# Substitutions in a nanobody directed at a GntR family regulator

The target is a GntR family transcriptional regulator from Eubacteriales, possibly a single domain of the full protein. Its site lies toward the N-terminus, where helices and adjoining loops present a mixture of nonpolar, polar and charged side chains. The binder is a 126-residue nanobody, numbered sequentially rather than by an antibody convention. All structures and binding outcomes here are computed, with no affinity measurement behind them.

Target sequence: MFSIDVSGREPIYIQIEKSIIKFINLGIYEENSPLPSVRSLAMELGINPNTVSKAYRDLEQQGVIYTIAGKGVFVNKTELESVHEKIASQIKAVVSDAKMAGMNKNDVVDIVNGVWRKSDD

Starting nanobody: EVQLVESGGGLVQAGDSLRLSCTASGRTSDIKAMAWFRQAPGKEREFVSVINPRLLRTDYADSVRGRFSISADSAKNTVYLQMNSLKPEDTAVYYCAVVNVVRTPDDNSPLPRLHWGQGTQVTVSS

In silico complex, binder last:
């Protein structure tokens, strides 16, 4: 999970960011969960603490995590929007577009029913 | 501690399907996710798929997305990997892993850790 490829083309701090986002999306890190300290993660990965610090700063700037001085680094609620909520928003947007295009409710419902009846072989 | 037993590997032809199983026993209450990795000869171990069995959240490596499917049976502490449309490039030792969150001894920081199984060989011939 925290797997760093020092010989890869991708910078190590980007790999750390992607790993943390993956753990959040999987629900391993939940809203307001503490993250590893910069020191502990750097020791675990055998890398410079400044690299971990850069990854954490980037994630905080993106709103993925937040810092409480003296307490540590935590997962922000903004990045814990569930897969269900994200998918629900996408469905709502597409259905609104269909409505604007003149499709009626029954047309949309028939499509939904068709998706649920299709077996995934 | 946790013990992992993989099964279902074997020799198959390109285009065939194969289903891997992994059963966890021992200290299973702390498992946050179950995953599959693979290691082809001369290559590094690479991520294949992961599931959080409580939330049913999944992820896949791009090389297997659409062909492989991960699922879990929480009552049996078992994860499955359904591998369809197998290619010779899928030839590898497949490792089951569980993800726990541990506390570091120096500052009590939460860190996800992997515990590995022994691996099962999958060979896909042309």
């Amino acid at each position: 999970m925290f797997s760093i490829d020092v010989s890869g083309r991708e910078p190590i701090y980007i790999q750390i960011e992607k790993s943390i986002i993956k753990f959040i999306n999987l629900g391993i890190y939940e809203e307001n969960s503490p993250l590893p300290s910069v020191r502990s993660l750097a020791m675990e990965l055998g890398i410079n603490p400044n690299t971990v610090s850069k990854a954490y700063r980037d994630l905080e700037q993106q709103g993925v995590i937040y810092t409480i001085a003296g307490k540590g680094v935590f997962v922000n609620k903004t990045e814990l929007e569930s897969v269900h909520e994200k998918i629900a928003s996408q469905i709502k947007a597409v259905v609104s577009d269909a409505k604007m295009a003149g499709m009626n409710k029954n047309d949309v419902v028939d499509i939904v029913n068709g998706v649920w009846r299709k077996s995934d072989d | 501690e946790v013990q992992l037993v993989e099964s279902g590997g074997g020799l198959v032809q390109a285009g065939d399907s194969l289903r891997l199983s992994c059963t966890a026993s021992g200290r299973t209450s702390d498992i946050k996710a179950m995953a599959w990795f693979r290691q082809a000869p001369g290559k590094e171990r690479e991520f294949v798929s992961v599931i959080n069995p409580r939330l049913l959240r999944t992820d896949y490596a791009d090389s297997v997305r659409g062909r492989f499917s991960i699922s879990a049976d929480s009552a049996k502490n078992t994860v499955y990997l359904q591998m369809n449309s197998l290619k010779p490039e899928d030839t590898a030792v497949y490792y089951c892993a569980v993800v726990n969150v541990v506390r570091t001894p120096d500052d009590n920081s939460p860190l996800p850790r992997l515990h590995w199984g022994q691996g099962t060989q999958v060979t896909v011939s042309s």

Each step is compared with the parent sequence, meaning the best design up to that point.

## Step 1: Asp59Arg/Leu114Val

Built from the starting nanobody, the Asp59Arg/Leu114Val variant is predicted to be the weaker binder. In CDR2, Asp59 forms a salt bridge with target Lys22, whereas arginine reverses the charge and hydrogen-bonds to the backbone of target Asn25. In CDR3, residue 114 moves from target Met1 to Phe23. The pose shifts, and binder Asn52 and Arg54 lose their polar contacts. Charge reversal is a plausible cause, though it is not tested alone. The parent is kept.

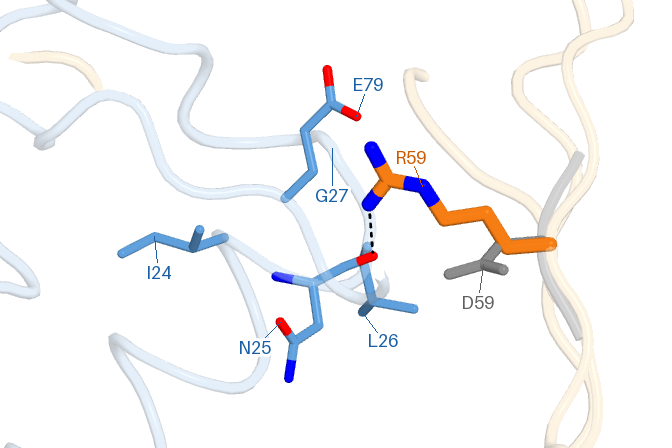
Asp59Arg near target Asn25 and Leu26, with the old binder laid onto the new pose; in all close-ups the old side chain is gray, the new one orange and target residues blue. Each close-up shows one of several predicted models, with close polar atoms joined by dashes; the discussion ignores those that don't recur across predictions.

## Step 2: Asn52Ile/Pro112Ala

The Asn52Ile/Pro112Ala change decreases predicted affinity. Isoleucine in CDR2 still touches target Leu26 but cannot supply asparagine's hydrogen bond to its backbone. In CDR3, alanine keeps proline's contacts with target Phe23 and Tyr29 and adds a backbone hydrogen bond to Tyr29, but loses Phe2. Either loss could matter, and neither substitution is retained.

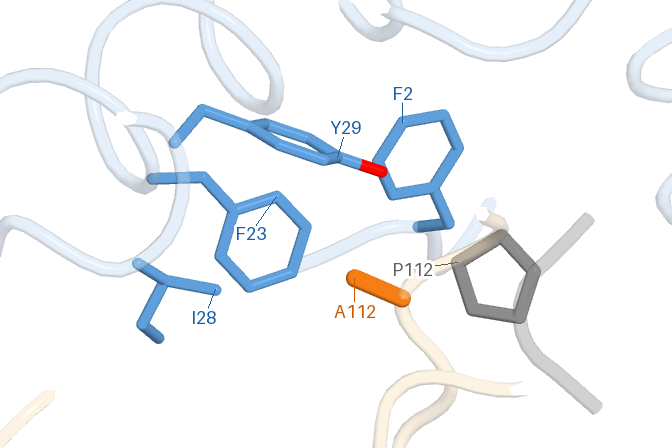
Pro112Ala beside target Phe2, Phe23 and Tyr29.

## Step 3: Val50Leu/Val99Phe

In a word, the prediction for Val50Leu/Val99Phe is neutral. Both valines touch target Met1, and both replacements leave it. Leu50 in CDR2 stays against target Leu26, while Phe99 in CDR3 reaches target Phe23 and Ile28. The larger side chains appear to trade one nonpolar contact for another, and the parent is unchanged.

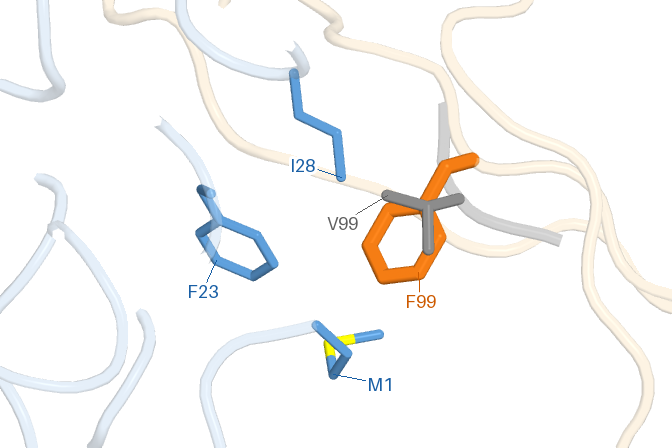
Val99Phe with target Met1, Phe23 and Ile28.

## Step 4: Asn100Ser/Thr104Ser

The Asn100Ser/Thr104Ser substitutions enhance predicted affinity. Residue 100 has no persistent target contact in either form, and removing threonine's methyl group leaves residue 104 only grazing target Ser40. Further along CDR3, Asp107 gains a salt bridge to target Arg39, Pro110 meets target Pro36 and Leu111 meets target Ser40, while Ser109 loses target Pro36 and Pro112 loses target Tyr29. The substituted residues' own contacts do not explain the gain, which may reflect a resettling of the loop. This variant becomes the parent.

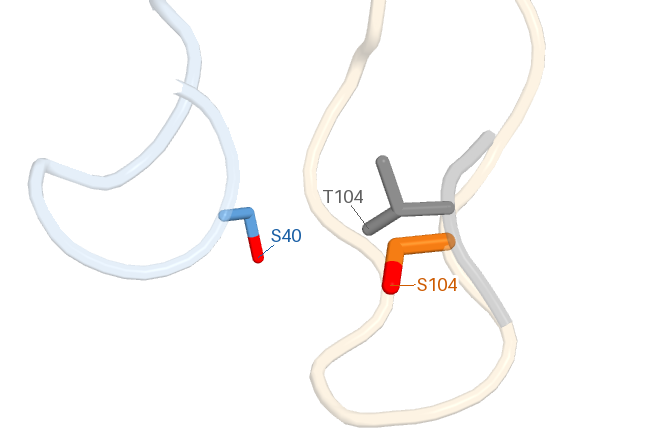
Thr104Ser next to target Ser40.

## Step 5: Val50Thr/Val101Ile

Computationally, the binder carrying Val50Thr/Val101Ile compares favorably with its parent. Threonine, close to valine in shape, touches target Met1 as well as Leu26. In CDR3, the longer Ile101 keeps target Tyr29 and extends to Ile28. Binder Ser109 also gains a hydrogen bond to target Ser37, although the Asp107 salt bridge lapses. Broader nonpolar coverage may explain the improvement, but the credit cannot be divided. Both substitutions are carried forward.

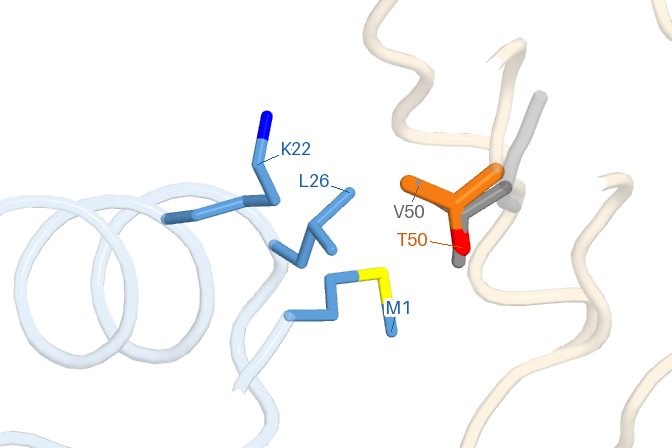
Val50Thr among target Met1, Lys22 and Leu26.

## Step 6: Leu111Gln

Toward the target, the Leu111Gln variant is predicted to be a much weaker binder. Leu111 in CDR3 lies against target Ser40 and Glu44. Glutamine leaves Glu44, touches Pro36 and hydrogen-bonds to the Ser40 backbone, while binder Ile101 loses target Tyr29. The new bond probably fails to repay the cost of placing a polar amide where a hydrophobic side chain fits. Leucine stays.

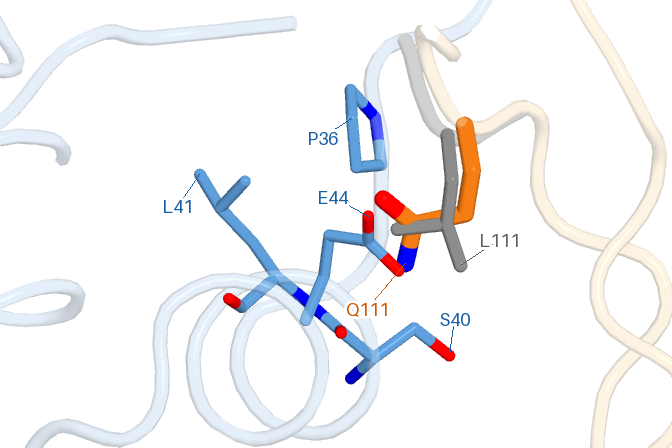
Leu111Gln with target Pro36, Ser40 and Glu44.

## Step 7: Pro110Leu/Arg113His

Within CDR3, the Pro110Leu/Arg113His change sharply decreases modelled affinity. Pro110 rests against target Tyr29, Leu35 and Pro36. Leucine keeps the backbone hydrogen bond to Tyr29 but otherwise moves to Pro34, where it adds a main-chain hydrogen bond. Histidine, shorter than arginine and mostly uncharged, loses the salt bridge to target Glu44. Binder Ser109 also loses its bonds to target Ser37. Either substitution could be responsible, and both are dropped.

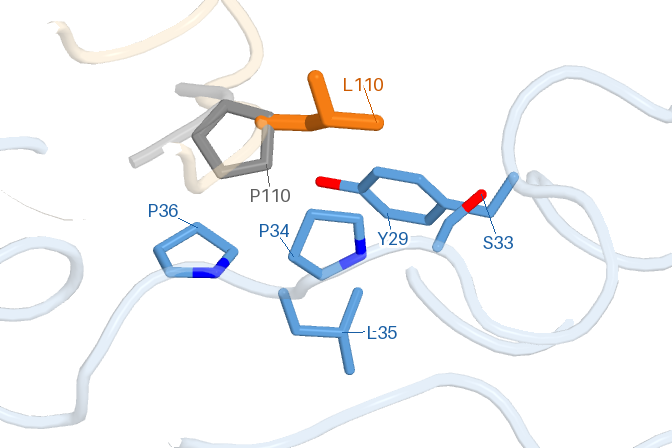
Pro110Leu beside target Tyr29, Pro34, Leu35 and Pro36.

## Step 8: Pro110Glu

Summed up briefly, Pro110Glu is far worse in predicted binding. Glutamate also preserves the backbone bond to target Tyr29, yet exchanges proline's packing against Tyr29, Leu35 and Pro36 for contact with Pro34. Its charge finds no partner. The resemblance to the leucine variant suggests that the loss of proline's compact, rigid ring matters. The parent is kept.

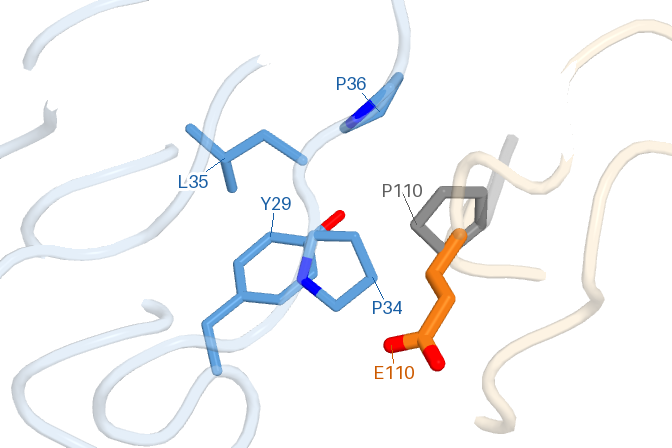
Pro110Glu with target Tyr29, Pro34, Leu35 and Pro36.

## Step 9: Pro112Val

The Pro112Val substitution raises predicted affinity. In this parent, Pro112 touches target Phe2 and Phe23, whereas valine touches Phe23 and Tyr29. Binder Phe37 and Val99 take up contact with Phe2, and Ser109 gains a hydrogen bond to target Ser40. A branched nonpolar side chain seems to fit these aromatics well. Alanine reaches the same pair in step 2, but with less bulk and a second substitution alongside it. The valine variant becomes the parent.

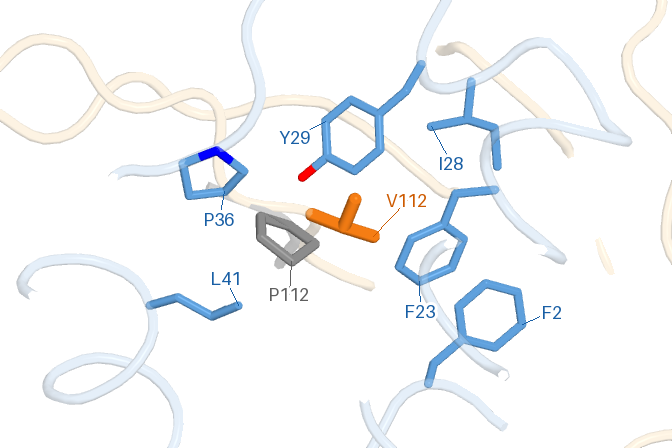
Pro112Val among target Phe2, Phe23 and Tyr29.

## Step 10: Thr50Tyr/Arg57His

In the calculations, the binder carrying Thr50Tyr/Arg57His binds less favorably than its parent. Tyrosine keeps the contact with target Leu26 and adds a hydrogen bond to its backbone. Also in CDR2, Arg57 lies along Leu26 and bonds to the backbone of target Asn25, but histidine maintains neither interaction. The salt bridge from binder Asp59 to target Lys22 disappears too. These losses apparently outweigh the new bond, and the pair is discarded.

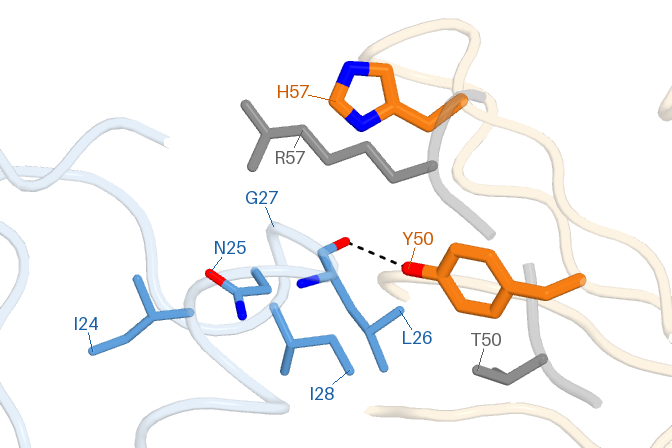
Thr50Tyr and Arg57His near target Asn25, Leu26 and Ile28.

## Step 11: Ser109Ala

The Ser109Ala variant is expected to be a weaker binder than its parent. In CDR3, Ser109 hydrogen-bonds to the side chain and backbone of target Ser37 and to Ser40. Alanine keeps the contact with target Pro36 but none of these bonds. Because only a hydroxyl is removed, this polar network is the likely source of the difference. Serine is retained.

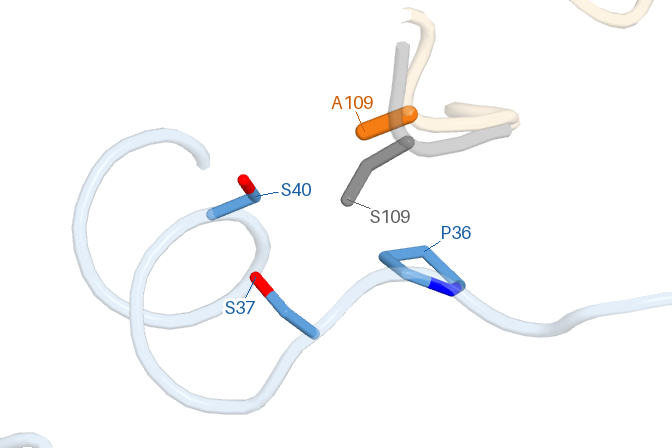
Ser109Ala facing target Pro36, Ser37 and Ser40.

## Step 12: Arg54Gln

Within CDR2, the Arg54Gln change leaves predicted affinity essentially unaltered. The salt bridge to target Glu30 is lost, and glutamine finds no lasting replacement. The bridge evidently contributes little, perhaps because water competes for both charges. The parent keeps Arg54.

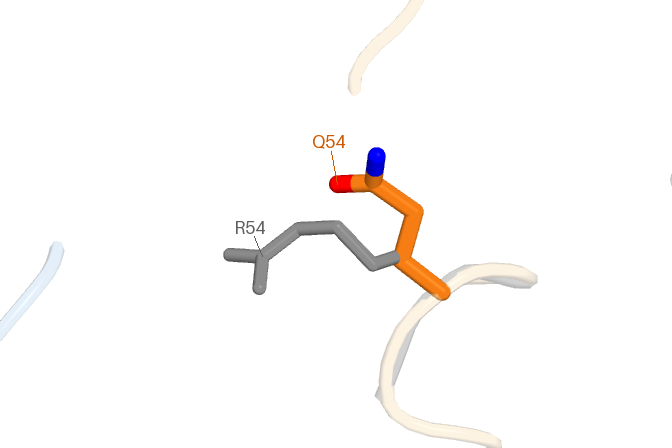
Arg54Gln, with the old binder laid onto the new pose and no target residue close enough to be drawn.

## Step 13: Asp107Gln/Ser109Gly

The short verdict on Asp107Gln/Ser109Gly is a far worse predicted affinity. Both original CDR3 residues hydrogen-bond to target Ser37 and Ser40. Gln107 disengages, Gly109 only brushes target Pro34, Leu35 and Pro36, and binder Pro110 slips from Pro36 to Pro34. The penalty exceeds that of Ser109Ala, consistent with losing both polar anchors, although glycine's flexibility may add to it. Neither substitution is kept.

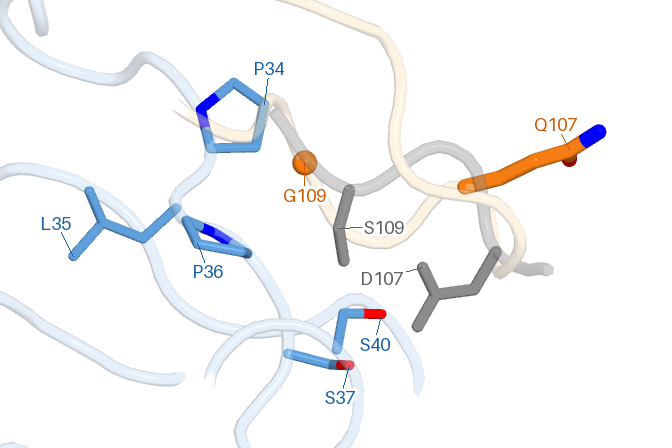
Asp107Gln and Ser109Gly along target Pro34 to Ser37, and Ser40.

## Step 14: Val112Ser/Arg113Tyr

The Val112Ser/Arg113Tyr substitutions greatly reduce predicted affinity. The variant yields no reliable binding geometry, so its contacts cannot be described. Chemically, it replaces the nonpolar partner of target Phe23 and Tyr29 with a polar one and removes the charge that pairs with target Glu44. Both are plausible liabilities, and the parent stands.

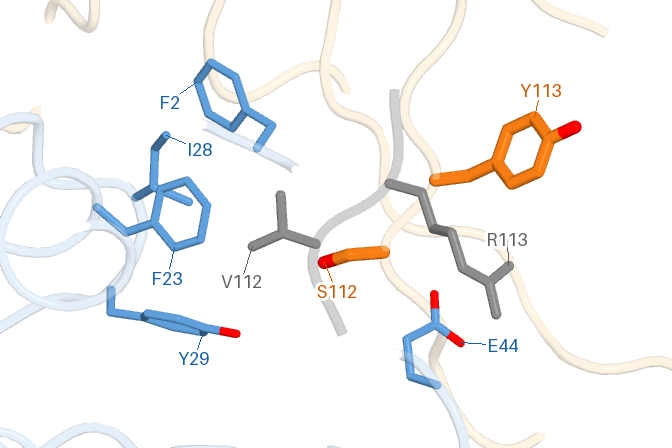
Val112Ser and Arg113Tyr, laid onto the earlier design's pose, near target Phe23, Tyr29 and Glu44.

## Step 15: Asp107Gly/Leu114Phe

Computationally, the binder with Asp107Gly/Leu114Phe compares unfavorably with its parent. Glycine gives up aspartate's hydrogen bonds to target Ser37 and Ser40. Phe114 touches target Met1 in place of Phe2, which binder Val99 also loses. The result agrees with a role for Asp107 but does not isolate it. The pair is dropped.

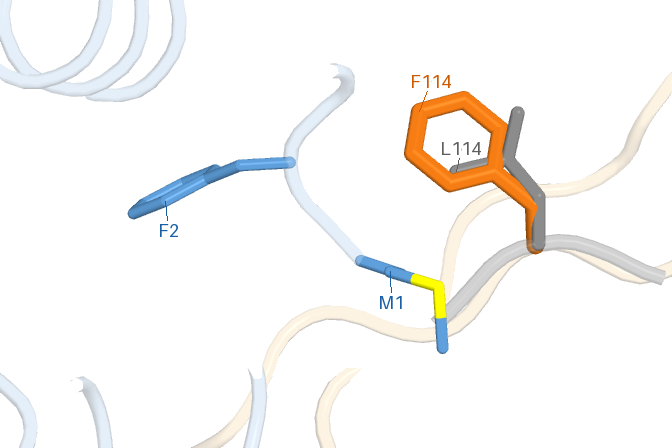
Leu114Phe beside target Met1 and Phe2.

## Step 16: Pro110Ile

The Pro110Ile variant is predicted to bind much more weakly than its parent. Isoleucine keeps target Tyr29, touches Ser33 and Pro34, and forms a main-chain hydrogen bond with Pro34. Like leucine and glutamate, however, it leaves Leu35 and Pro36, and binder Ser109 loses its bond to the target Ser37 backbone. Hydrophobicity thus seems no substitute for proline's shape, and proline remains.

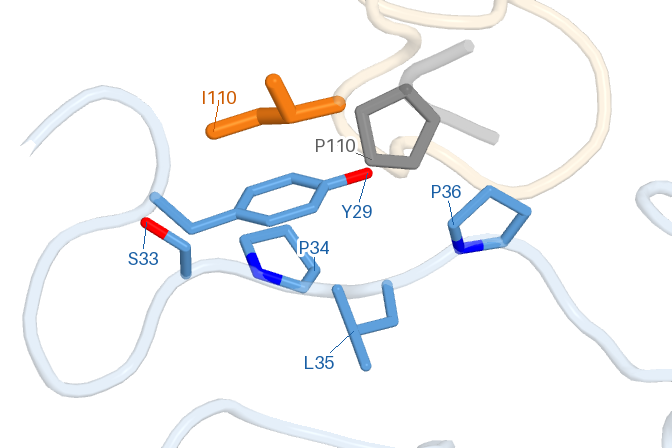
Pro110Ile with target Tyr29 and Ser33 to Pro36.

## The resulting design and what the target favors

The best design is the variant from step 9, carrying Val50Thr/Asn100Ser/Val101Ile/Thr104Ser/Pro112Val. It is predicted to bind far better than the starting nanobody, and its interface is modelled with confidence.

Final nanobody: EVQLVESGGGLVQAGDSLRLSCTASGRTSDIKAMAWFRQAPGKEREFVSTINPRLLRTDYADSVRGRFSISADSAKNTVYLQMNSLKPEDTAVYYCAVVSIVRSPDDNSPLVRLHWGQGTQVTVSS

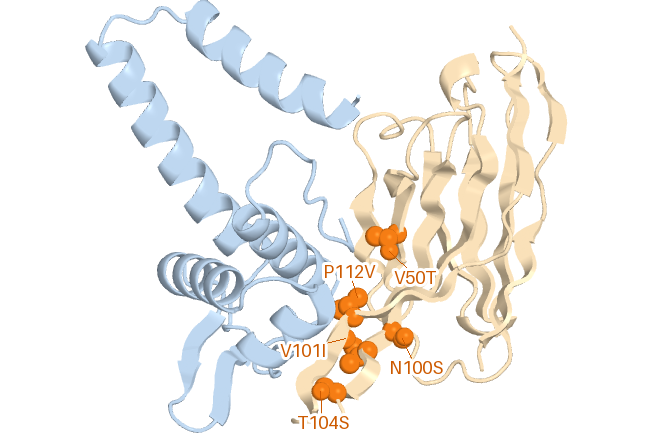
The final complex, with the target pale blue, the binder pale orange and side chains that differ from the start as orange spheres.

The predictions favor an interface carried mainly by CDR3. Single substitutions give the firmest guidance: a hydroxyl at binder position 109 for target Ser37 and Ser40, proline at 110 against target Tyr29, Leu35 and Pro36, nonpolar leucine at 111, and valine at 112 against target Phe23 and Tyr29.

Paired substitutions more tentatively favor binder Asp107 for the same target serines, Arg113 for target Glu44, Ile101 against target Tyr29 and Leu114 against target Phe2. In CDR2, they favor a compact Thr50 beside target Leu26, Asn52 and Arg57 as donors to the target backbone, and Asp59 opposite target Lys22. The Arg54 salt bridge appears dispensable.

The modelled outcomes argue against replacing binder Pro110, putting a polar side chain at 111, or removing the hydrogen-bonding groups at 107 and 109. A new hydrogen bond elsewhere does not reliably make up for disturbing this close fit.